# Mutating an antibody Fv against human SH3BGRL

The surface of human SH3BGRL that concerns us was made of loops, rich in small and nonpolar residues, next to a helix bearing both acidic and basic side chains. Nothing was measured in the laboratory: every structure was modelled, and every effect was judged from the modelled interface.

The target sequence: VIRVYIASSSGSTAIKKKQQDVLGFLEANKIGFEEKDIAANEENRKWMRENVPENSRPATGYPLPPQIFNESQYRGDYDAFFEARENNAVYAFLGLTAPPGSKEAEVQAKQQA

The starting Fv: VH: EVQLVESGAEVKKPGSSVKVSCKASGGTFSSYAISWVRQAPGQGPEWMGGIIPILGIAKYAPKFQGRVTITADDFAGTVYMELSSLRSEDTAMYYCAKDSSGWYDFDYWGKGTTVTVSS VL: QSVLTQPPSVSAAPGQKVTISCSGSSSNIGNNYVSWYQQLPGTAPKLLIYENNKRPSGIPDRFSGSKSGTSATLGITGLQTGDEANYYCGTWDSSLSAYVVFGGGTKLTVL

Predicted complex (target, then binder):
């Protein structure tokens, strides 16, 4: 299952928009997911910190939501999601099989040819 | 480079409040987790609370719950700590410190500022 | 009185080694990362060890950390007179709500 770590209490417009873009995409495409709120639950914050790879952390700060996992496997942050979306590679980014007939499935078929 | 600068020393009367500021520079303030740690003369450090400004998360030690408020001004890059109902036992050096990873491993500290409570 | 208990002092000669203990409980040291701080006279604390046994850049490998059960240990080898300081352990306590606790400190004297 896709797990998206978010901060429900964030006052940042940028973070709110990034979280909504990710969650909205998952909802619109009927991809099952769980929200993990790092503001309401200290264990979620601890787990996110332990599982975001060091090369994906800011040099002098706390990794910012949203952070995207498939089960326990780290998939990326908003920038990685956005890049995957622009390249029609969101399902691959999530570690999922693209739906038959989608743009992403068509692109995958071409690359394997 | 991260730098943390506390506001100047304060002398206060018992029963009053004090508000100390901590201006952060270097790096990305929005991802900082900033704590306030005090140290009375001859004593060990004592964590008062902390904040992750961009996330809207503030936490307080049980001892200070109800007397301390920690806030941030993201635009100014500044964190504030207000301690109310002051008593002589609150006389201490007050530090702001940055938590580098969310594990409360404080890798940058301000030089500290003294709050003296005397009548 | 500290949630985390440290010996009040330790001493050893230059070139020798010491260990400094920090005893806690399952709600703090037992389930959470431990850090260690050095405080030279008149200065702010300085991080020596994080995540139980890791050293920040610039901390020599003669400083080491370990954790077993509800106890943590700071080890210092090759003692130098410049190591005279107070040493504090820190971690968070995850009982009723998460909060940070420090030990009362250990004064290291190098004779």
């Amino acid at each position: 299952v896709i797990r998206v770590y978010i901060a429900s209490s964030s006052g940042s417009t940028a973070i709110k928009k990034k979280q909504q873009d990710v969650l909205g995409f998952l909802e619109a495409n009927k991809i099952g997911f769980e929200e993990k709120d790092i503001a309401a639950n200290e264990e979620n914050r601890k787990w996110m910190r332990e599982n975001v790879p060091e090369n994906s952390r800011p040099a002098t700060g706390y990794p910012l939501p949203p952070q995207i996992f498939n089960e326990s496997q780290y998939r990326g942050d908003y920038d990685a999601f956005f890049e995957a979306r622009e390249n029609n590679a969101v399902y691959a980014f999530l570690g999922l099989t693209a739906p038959p007939g989608s743009k992403e499935a068509e692109v995958q078929a071409k690359q394997q040819a | 480079e991260v730098q943390l600068v506390e506001s100047g020393a304060e002398v206060k009367k018992p029963g009053s409040s004090v508000k100390v500021s901590c201006k952060a520079s270097g790096g990305t303030f929005s991802s900082y987790a900033i704590s306030w740690v005090r140290q009375a003369p001859g004593q060990g450090p004592e964590w008062m609370g902390g904040i992750i400004p961009i996330l809207g998360i503030a936490k307080y030690a049980p001892k200070f719950q109800g007397r301390v408020t920690i806030t941030a001004d993201d635009f100014a890059g500044t964190v504030y700590m207000e301690l109310s109902s002051l008593r002589s036992e609150d006389t201490a050096m007050y530090y702001c410190a940055k938590d580098s990873s969310g594990w409360y491993d404080f890798d940058y500290w301000g030089k500290g500022t003294t709050v003296t409570v005397s009548s | 009185q500290s949630v985390l208990t440290q010996p009040p002092s330790v001493s050893a000669a230059p070139g020798q080694k010491v260990t400094i203990s920090c005893s806690g409980s399952s709600s703090n040291i037992g389930n959470n990362y431990v850090s260690w701080y050095q405080q030279l006279p008149g200065t702010a604390p300085k991080l020596l060890i994080y995540e139980n046994n890791k050293r920040p850049s610039g901390i020599p490998d003669r400083f080491s950390g370990s954790k077993s059960g509800t106890s943590a240990t700071l080890g210092i080898t090759g003692l130098q007179t410049g190591d005279e300081a107070n040493y504090y352990c820190g971690t968070w306590d995850s009982s009723l709500s998460a909060y940070v606790v420090f030990g009362g400190g250990t004064k290291l004297t190098v004779l």

Binder residues carry H: for the heavy chain or L: for the light chain, and target residues have no prefix. Numbering runs sequentially along each chain. Each variant was made from the best design so far, the incumbent, and compared with it.

1. Consider H:Ser31Ile with H:Gly56Gln. Predicted affinity was neither raised nor lowered, and stayed poor. The starting Fv had no reliable placement on the target, and these mutations in CDR-H1 and CDR-H2 did not supply one, so they were dropped.

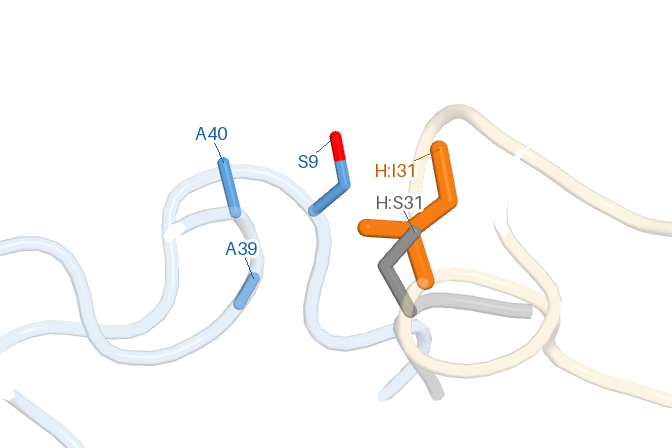
H:Ser31Ile near Ser9, Ala39 and Ala40, with the old binder laid onto the new pose, the old side chain gray, the new one orange and target residues blue. In every panel, a dashed line is a polar contact in that particular model; the discussion ignores those that don't recur across predictions.

2. Here is what H:Ser31Asn and L:Asn32Asp did: they raised predicted affinity. A definite pose emerged, with H:Asn31 resting against Gly61 and Leu64, and L:Asp32, in CDR-L1, forming a salt bridge with Lys46. Either the loop contact or the charge pairing on the helix could have helped settle the Fv. Both mutations were kept.

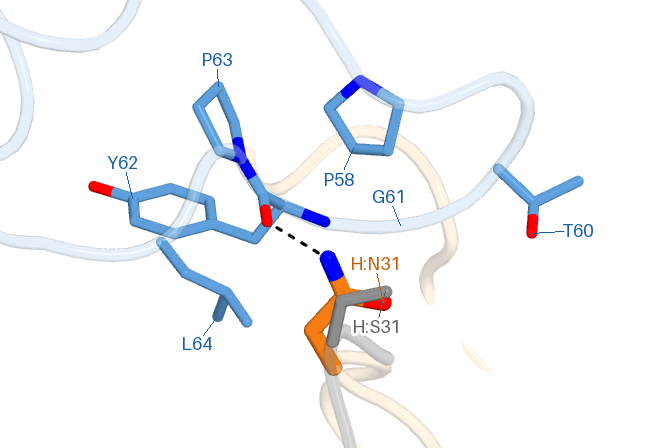
H:Ser31Asn beside Thr60, Gly61, Tyr62 and Leu64.

3. With H:Trp103Glu, the target was expected to be held more weakly. This CDR-H3 tryptophan had lain against Lys46, Arg49 and Glu50, and without it the pose became uncertain. An acid might seem suited to lysine and arginine, but their long side chains probably needed the broad ring to pack against. Tryptophan stayed.

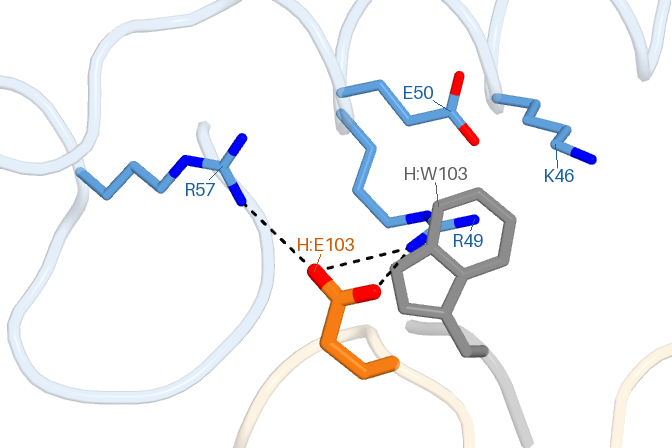
H:Trp103Glu with Lys46, Arg49, Glu50 and Arg57.

4. Computed for H:Gly50Trp: weaker binding. The glycine, in CDR-H2, had made no lasting target contact, yet the variant could not be placed with confidence. Perhaps there was no room for so large a ring without displacing neighbouring loops. The incumbent stood.

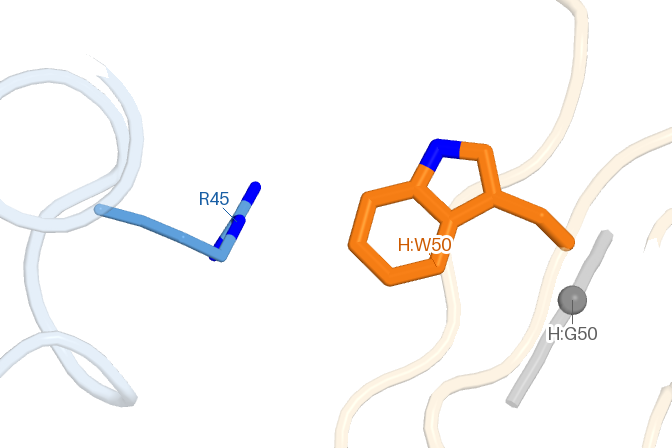
H:Gly50Trp near Arg45.

5. Consider L:Val100Tyr. Relative to the incumbent, predicted affinity was slightly raised. Neither side chain at this CDR-L3 position touched the target consistently. Elsewhere, Tyr62 gained packing from H:Ala33 and lost it from H:Leu55, which suggested an indirect effect without explaining the gain. The tyrosine was carried forward.

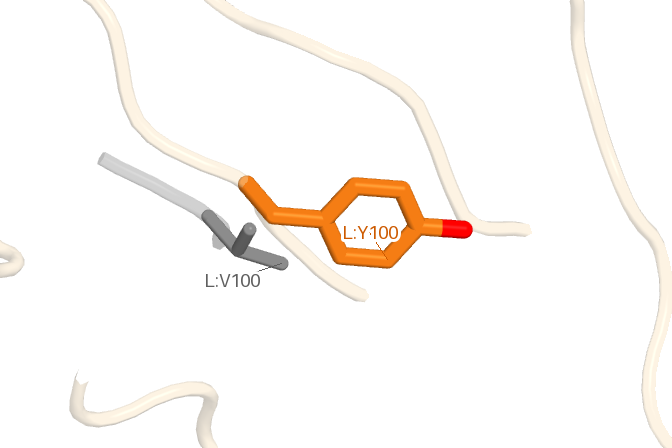
L:Val100Tyr, with no target residue close enough to draw.

6. Here is what H:Asp105Glu, L:Glu51Asp, L:Lys54Arg and L:Ala98Gly did together: they raised modelled affinity. Arg49, which L:Glu51 had only grazed and H:Asp105 had not steadily reached, now formed salt bridges with both replacements. Lengthening one acid and shortening the other plausibly positioned their charges better. L:Arg54, in CDR-L2, newly paired with the target's Glu54, while L:Gly98 gave up the alanine's contact with Glu42. H:Leu55 took Tyr62 back from H:Ala33, H:Trp103 exchanged Glu50 for Arg45, and L:Tyr33 hydrogen-bonded to Glu50. All four mutations were kept, though none could be credited individually.

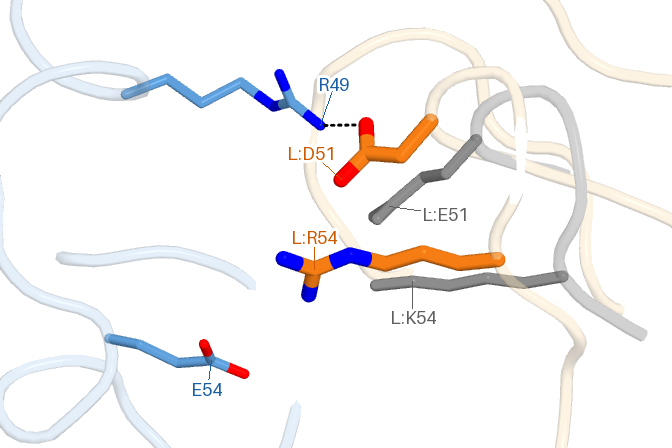
L:Glu51Asp and L:Lys54Arg with Arg49 and Glu54.

7. Were L:Tyr100Glu adopted, the prediction was that the target would be held more weakly. Neither residue had a steady target contact. H:Ile52 lost Tyr62 and L:Tyr33 lost its hydrogen bond to Glu50, although H:Asn31 gained a backbone hydrogen bond with Tyr62 and L:Tyr33 met Arg49. The cost in this setting appeared indirect, and the variant was set aside.

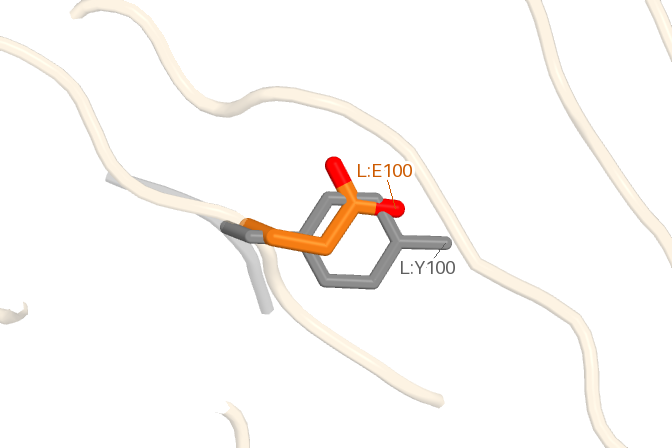
L:Tyr100Glu, with no target residue within drawing range.

8. Computed for H:Ile54Thr, H:Leu55Asn and L:Tyr33Asp: far weaker binding. H:Ile54 had nestled against Ser12, Ile15 and Leu64, and H:Leu55 against Ala7, Tyr62 and Pro65, with backbone hydrogen bonds tying this CDR-H2 tip to Ser9 and Ser10. L:Tyr33 had bonded to Glu50. No dependable pose survived. Stripping away nonpolar surface and putting an acid near Glu50 were both plausible causes, and all three mutations were discarded.

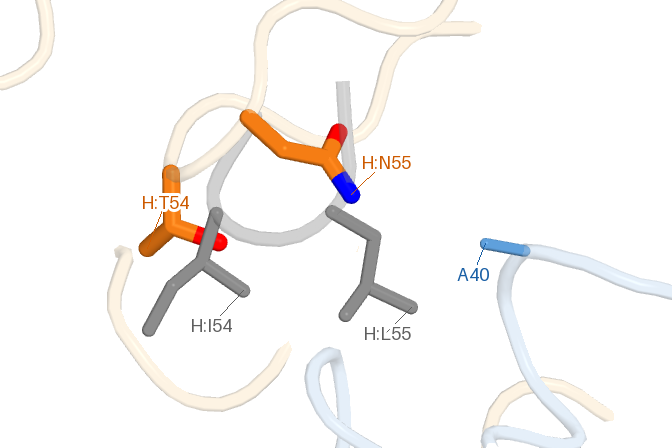
H:Leu55Asn and H:Ile54Thr near Ala40, with the old binder laid onto the new pose.

9. Consider H:Ile52Met with L:Ser94Arg. Predicted affinity was greatly lowered. H:Met52 kept the isoleucine's contact with Tyr62 but not with Arg45. In CDR-L3, where serine had made no steady contact, L:Arg94 brought positive charge close to Lys46. That lysine lost both L:Asp32 and H:Trp103, and H:Gly102 lost its hydrogen bond to Arg45. New heavy-chain contacts with Gly11, Arg45 and Arg49 did not compensate. Disruption around Arg45 and Lys46 probably mattered, but neither mutation could be blamed alone. The incumbent remained.

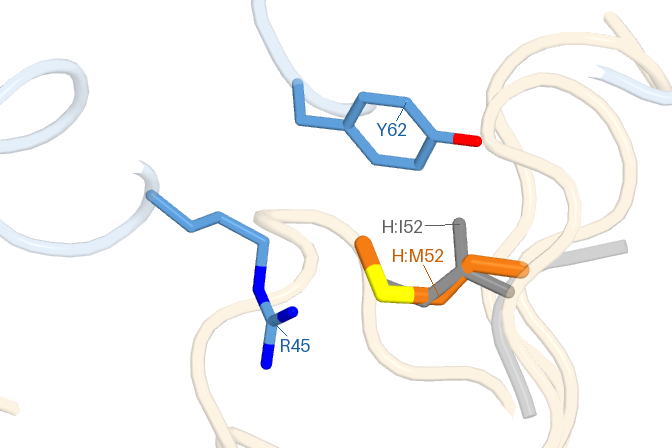
H:Ile52Met with Arg45 and Tyr62.

10. Here is what H:Thr28Pro, H:Ile52Met and H:Ala58Thr did: they raised predicted affinity. This time methionine touched both Arg45 and Tyr62, as isoleucine had. The other two positions made no persistent contact before or after, but H:Ile57 now reached Ile38 and H:Ser101 gained a backbone hydrogen bond to Arg49. Together the mutations may have adjusted the heavy-chain loops, and all three entered the incumbent.

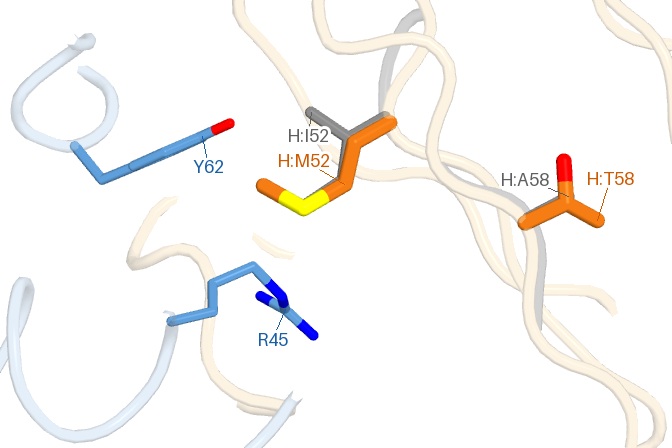
H:Ile52Met and H:Ala58Thr with Arg45 and Tyr62.

11. With H:Leu55Ser, the target was expected to be held far more weakly. Leucine had sat among Ala7, Tyr62 and Pro65, with backbone hydrogen bonds to Ser9 and Ser10, whereas serine left no trustworthy pose. A small polar side chain presumably could not fill that nonpolar patch, and backbone bonding alone seemed unable to hold the loop there. Leucine stayed.

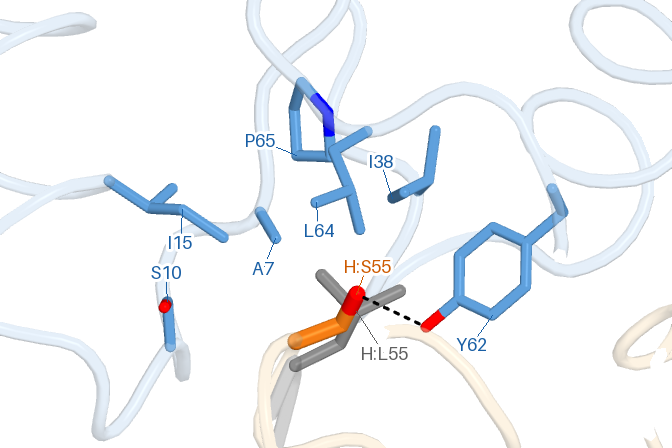
H:Leu55Ser among Ala7, Ser10, Ile15, Ile38, Tyr62, Leu64 and Pro65.

12. Computed for L:Ser94Arg alone: essentially unaltered binding. Unlike serine, arginine reached the target, pairing with Glu43 while sitting near Lys46, so attraction and repulsion may have cancelled. CDR-H1 gained contacts with Thr60 and Tyr62, but H:Ile54 lost Ile15 and Leu64, and L:Trp92 lost Glu42. The incumbent was unchanged.

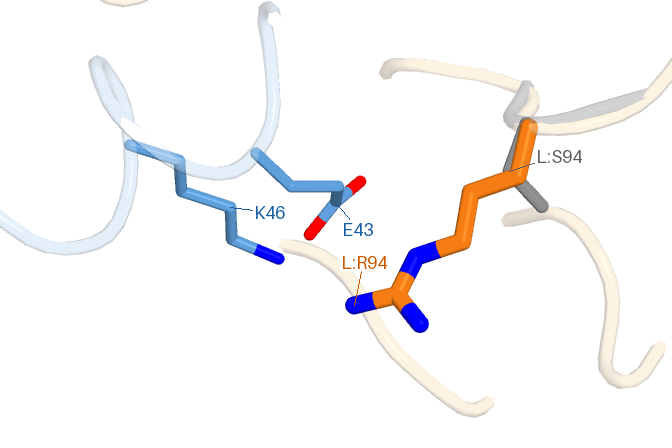
L:Ser94Arg with Glu43 and Lys46.

13. Consider L:Ser35Tyr with L:Ser94Arg. Predicted affinity was raised. The arginine again paired with Glu43 near Lys46, and L:Tyr35 just brushed Arg49, where serine had made no steady contact. H:Lys59 gained a salt bridge with Glu42 and L:Tyr33 settled against Lys46, while H:Ile54 lost Ser12 and H:Ser101 lost its backbone bond to Arg49. Since the arginine alone had been neutral, the tyrosine apparently made the difference, by itself or in partnership, perhaps by repositioning nearby loops. Both were kept.

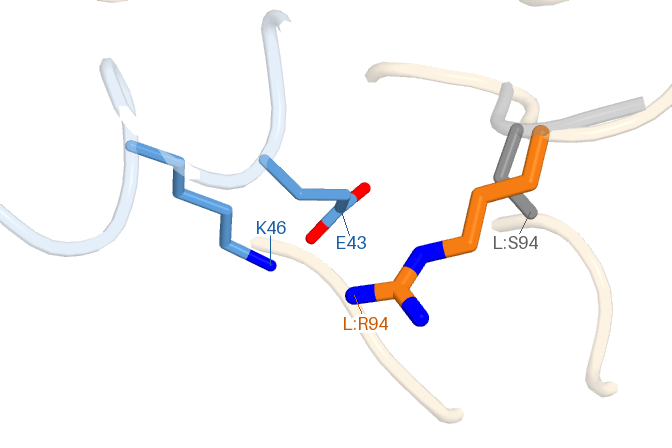
L:Ser94Arg beside Glu43 and Lys46.

14. Here is what L:Asn31Asp and L:Gly98Ala did: they probably lowered predicted affinity. L:Asp31 preserved the asparagine's backbone hydrogen bond to Lys46, and neither L:Gly98 nor L:Ala98 held a target contact. L:Asp32 added packing against Lys46, but H:Asn31 lost hydrogen bonds to the backbone of Thr60 and Tyr62, and H:Lys59 lost its salt bridge. The cause of those distant losses was unclear, and the pair was dropped.

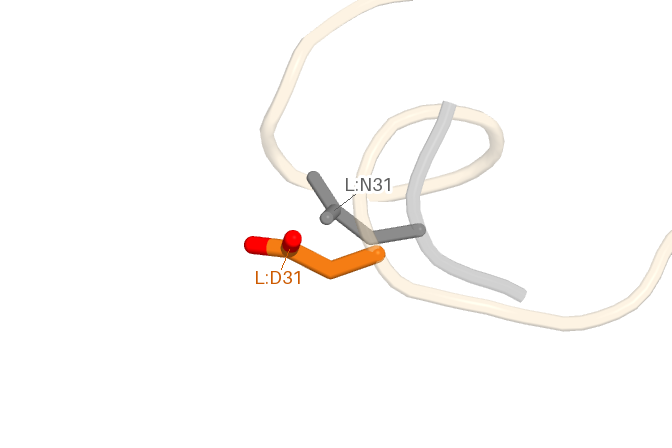
L:Asn31Asp, with no target residue near enough to show.

15. Were L:Asn31Asp and L:Tyr35Ser adopted, the target would, by prediction, be held more weakly. The backbone bond to Lys46 persisted, but the tyrosine's light touch on Arg49 vanished. So did the H:Lys59 salt bridge to Glu42, the H:Ser101 hydrogen bond to Arg49 and the H:Ile54 contact with Ile15. New contacts from H:Tyr104 to Glu42 and L:Tyr33 to Arg49 did not make up for them. This fitted a supporting role for L:Tyr35, and the incumbent stood.

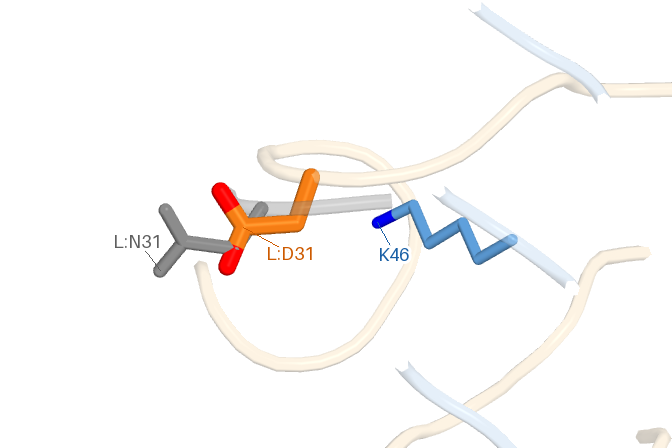
L:Asn31Asp beside Lys46.

16. Computed for L:Asn31Asp alone: about the same binding. The bond to Lys46 remained, as a backbone interaction readily can when a side chain changes. H:Lys59 added packing against Glu42, and L:Arg94 no longer crowded Lys46. The variant was not adopted, but it pointed to L:Tyr35Ser as the liability in variant 15 and, more tentatively, to L:Gly98Ala in variant 14.

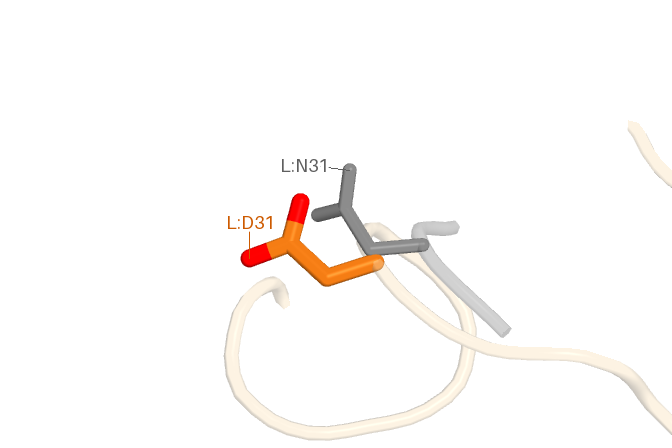
L:Asn31Asp, with no target residue close enough to draw.

17. Consider L:Asn31Asp with L:Tyr100Glu. Predicted affinity was slightly raised. L:Asp31 kept the backbone bond to Lys46, and L:Glu100, like the tyrosine, had no steady target partner. H:Lys59 gained packing against Glu42, while L:Arg94 lost both its salt bridge with Glu43 and its closeness to Lys46. These contacts did not explain why a neutral mutation and a previously unfavorable one helped together, though the surrounding sequence had changed since variant 7. Both were kept.

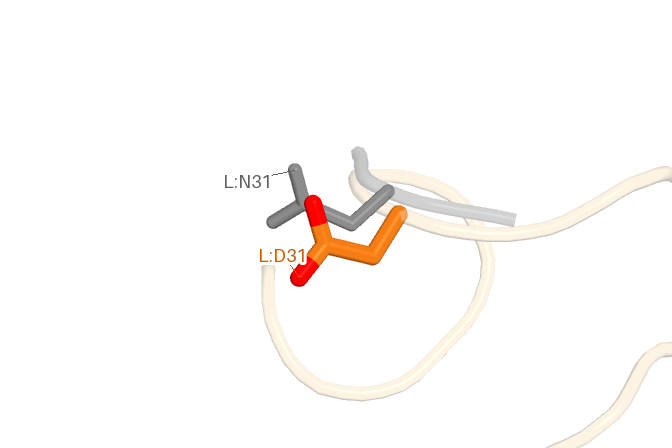
L:Asn31Asp, with no target residue within drawing range.

Variant 17 was the best design overall, with a confidently modelled interface and far better predicted binding than the start.

Its sequence: VH: EVQLVESGAEVKKPGSSVKVSCKASGGPFSNYAISWVRQAPGQGPEWMGGIMPILGITKYAPKFQGRVTITADDFAGTVYMELSSLRSEDTAMYYCAKDSSGWYEFDYWGKGTTVTVSS VL: QSVLTQPPSVSAAPGQKVTISCSGSSSNIGDDYVYWYQQLPGTAPKLLIYDNNRRPSGIPDRFSGSKSGTSATLGITGLQTGDEANYYCGTWDRSLSGYEVFGGGTKLTVL

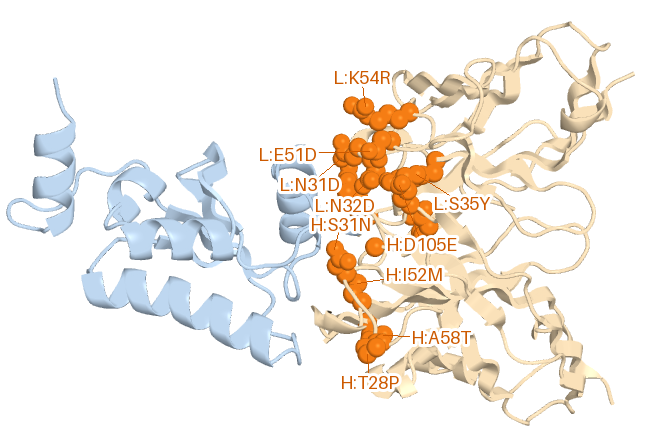
The whole final complex, with the target pale blue, the binder pale orange and side chains that differ from the start as orange spheres.

So what did this target want from a binder? On its loops, the predictions favored a nonpolar CDR-H2, most clearly H:Leu55 against Ala7, Tyr62 and Pro65. Around it, H:Ile54 covered Ile15, H:Ile57 covered Ile38 and Ala39, and H:Met52 spanned Tyr62 and Arg45. The small polar H:Asn31 bonded to the backbone of Thr60 and Tyr62.

On the helix, they favored aromatic packing surrounded by complementary charges. H:Trp103 lay across Glu42, Arg45, Lys46 and Arg49, and L:Tyr33 bonded to Glu50. The acids H:Glu105 and L:Asp51 met Arg49, L:Asp32 met Lys46, and H:Lys59 met Glu42, although none of these pairings was tested alone. The bulky L:Tyr35 seemed to support this arrangement from the edge.

The predictions argued against making H:Leu55 small and polar, trading the H:Trp103 ring for an acid, or putting great bulk at H:Gly50. Added positive charge near Lys46 brought no benefit by itself, and mutations such as H:Ile52Met, L:Ser94Arg and L:Tyr100Glu fared differently in different company, so they were best judged afresh in each design.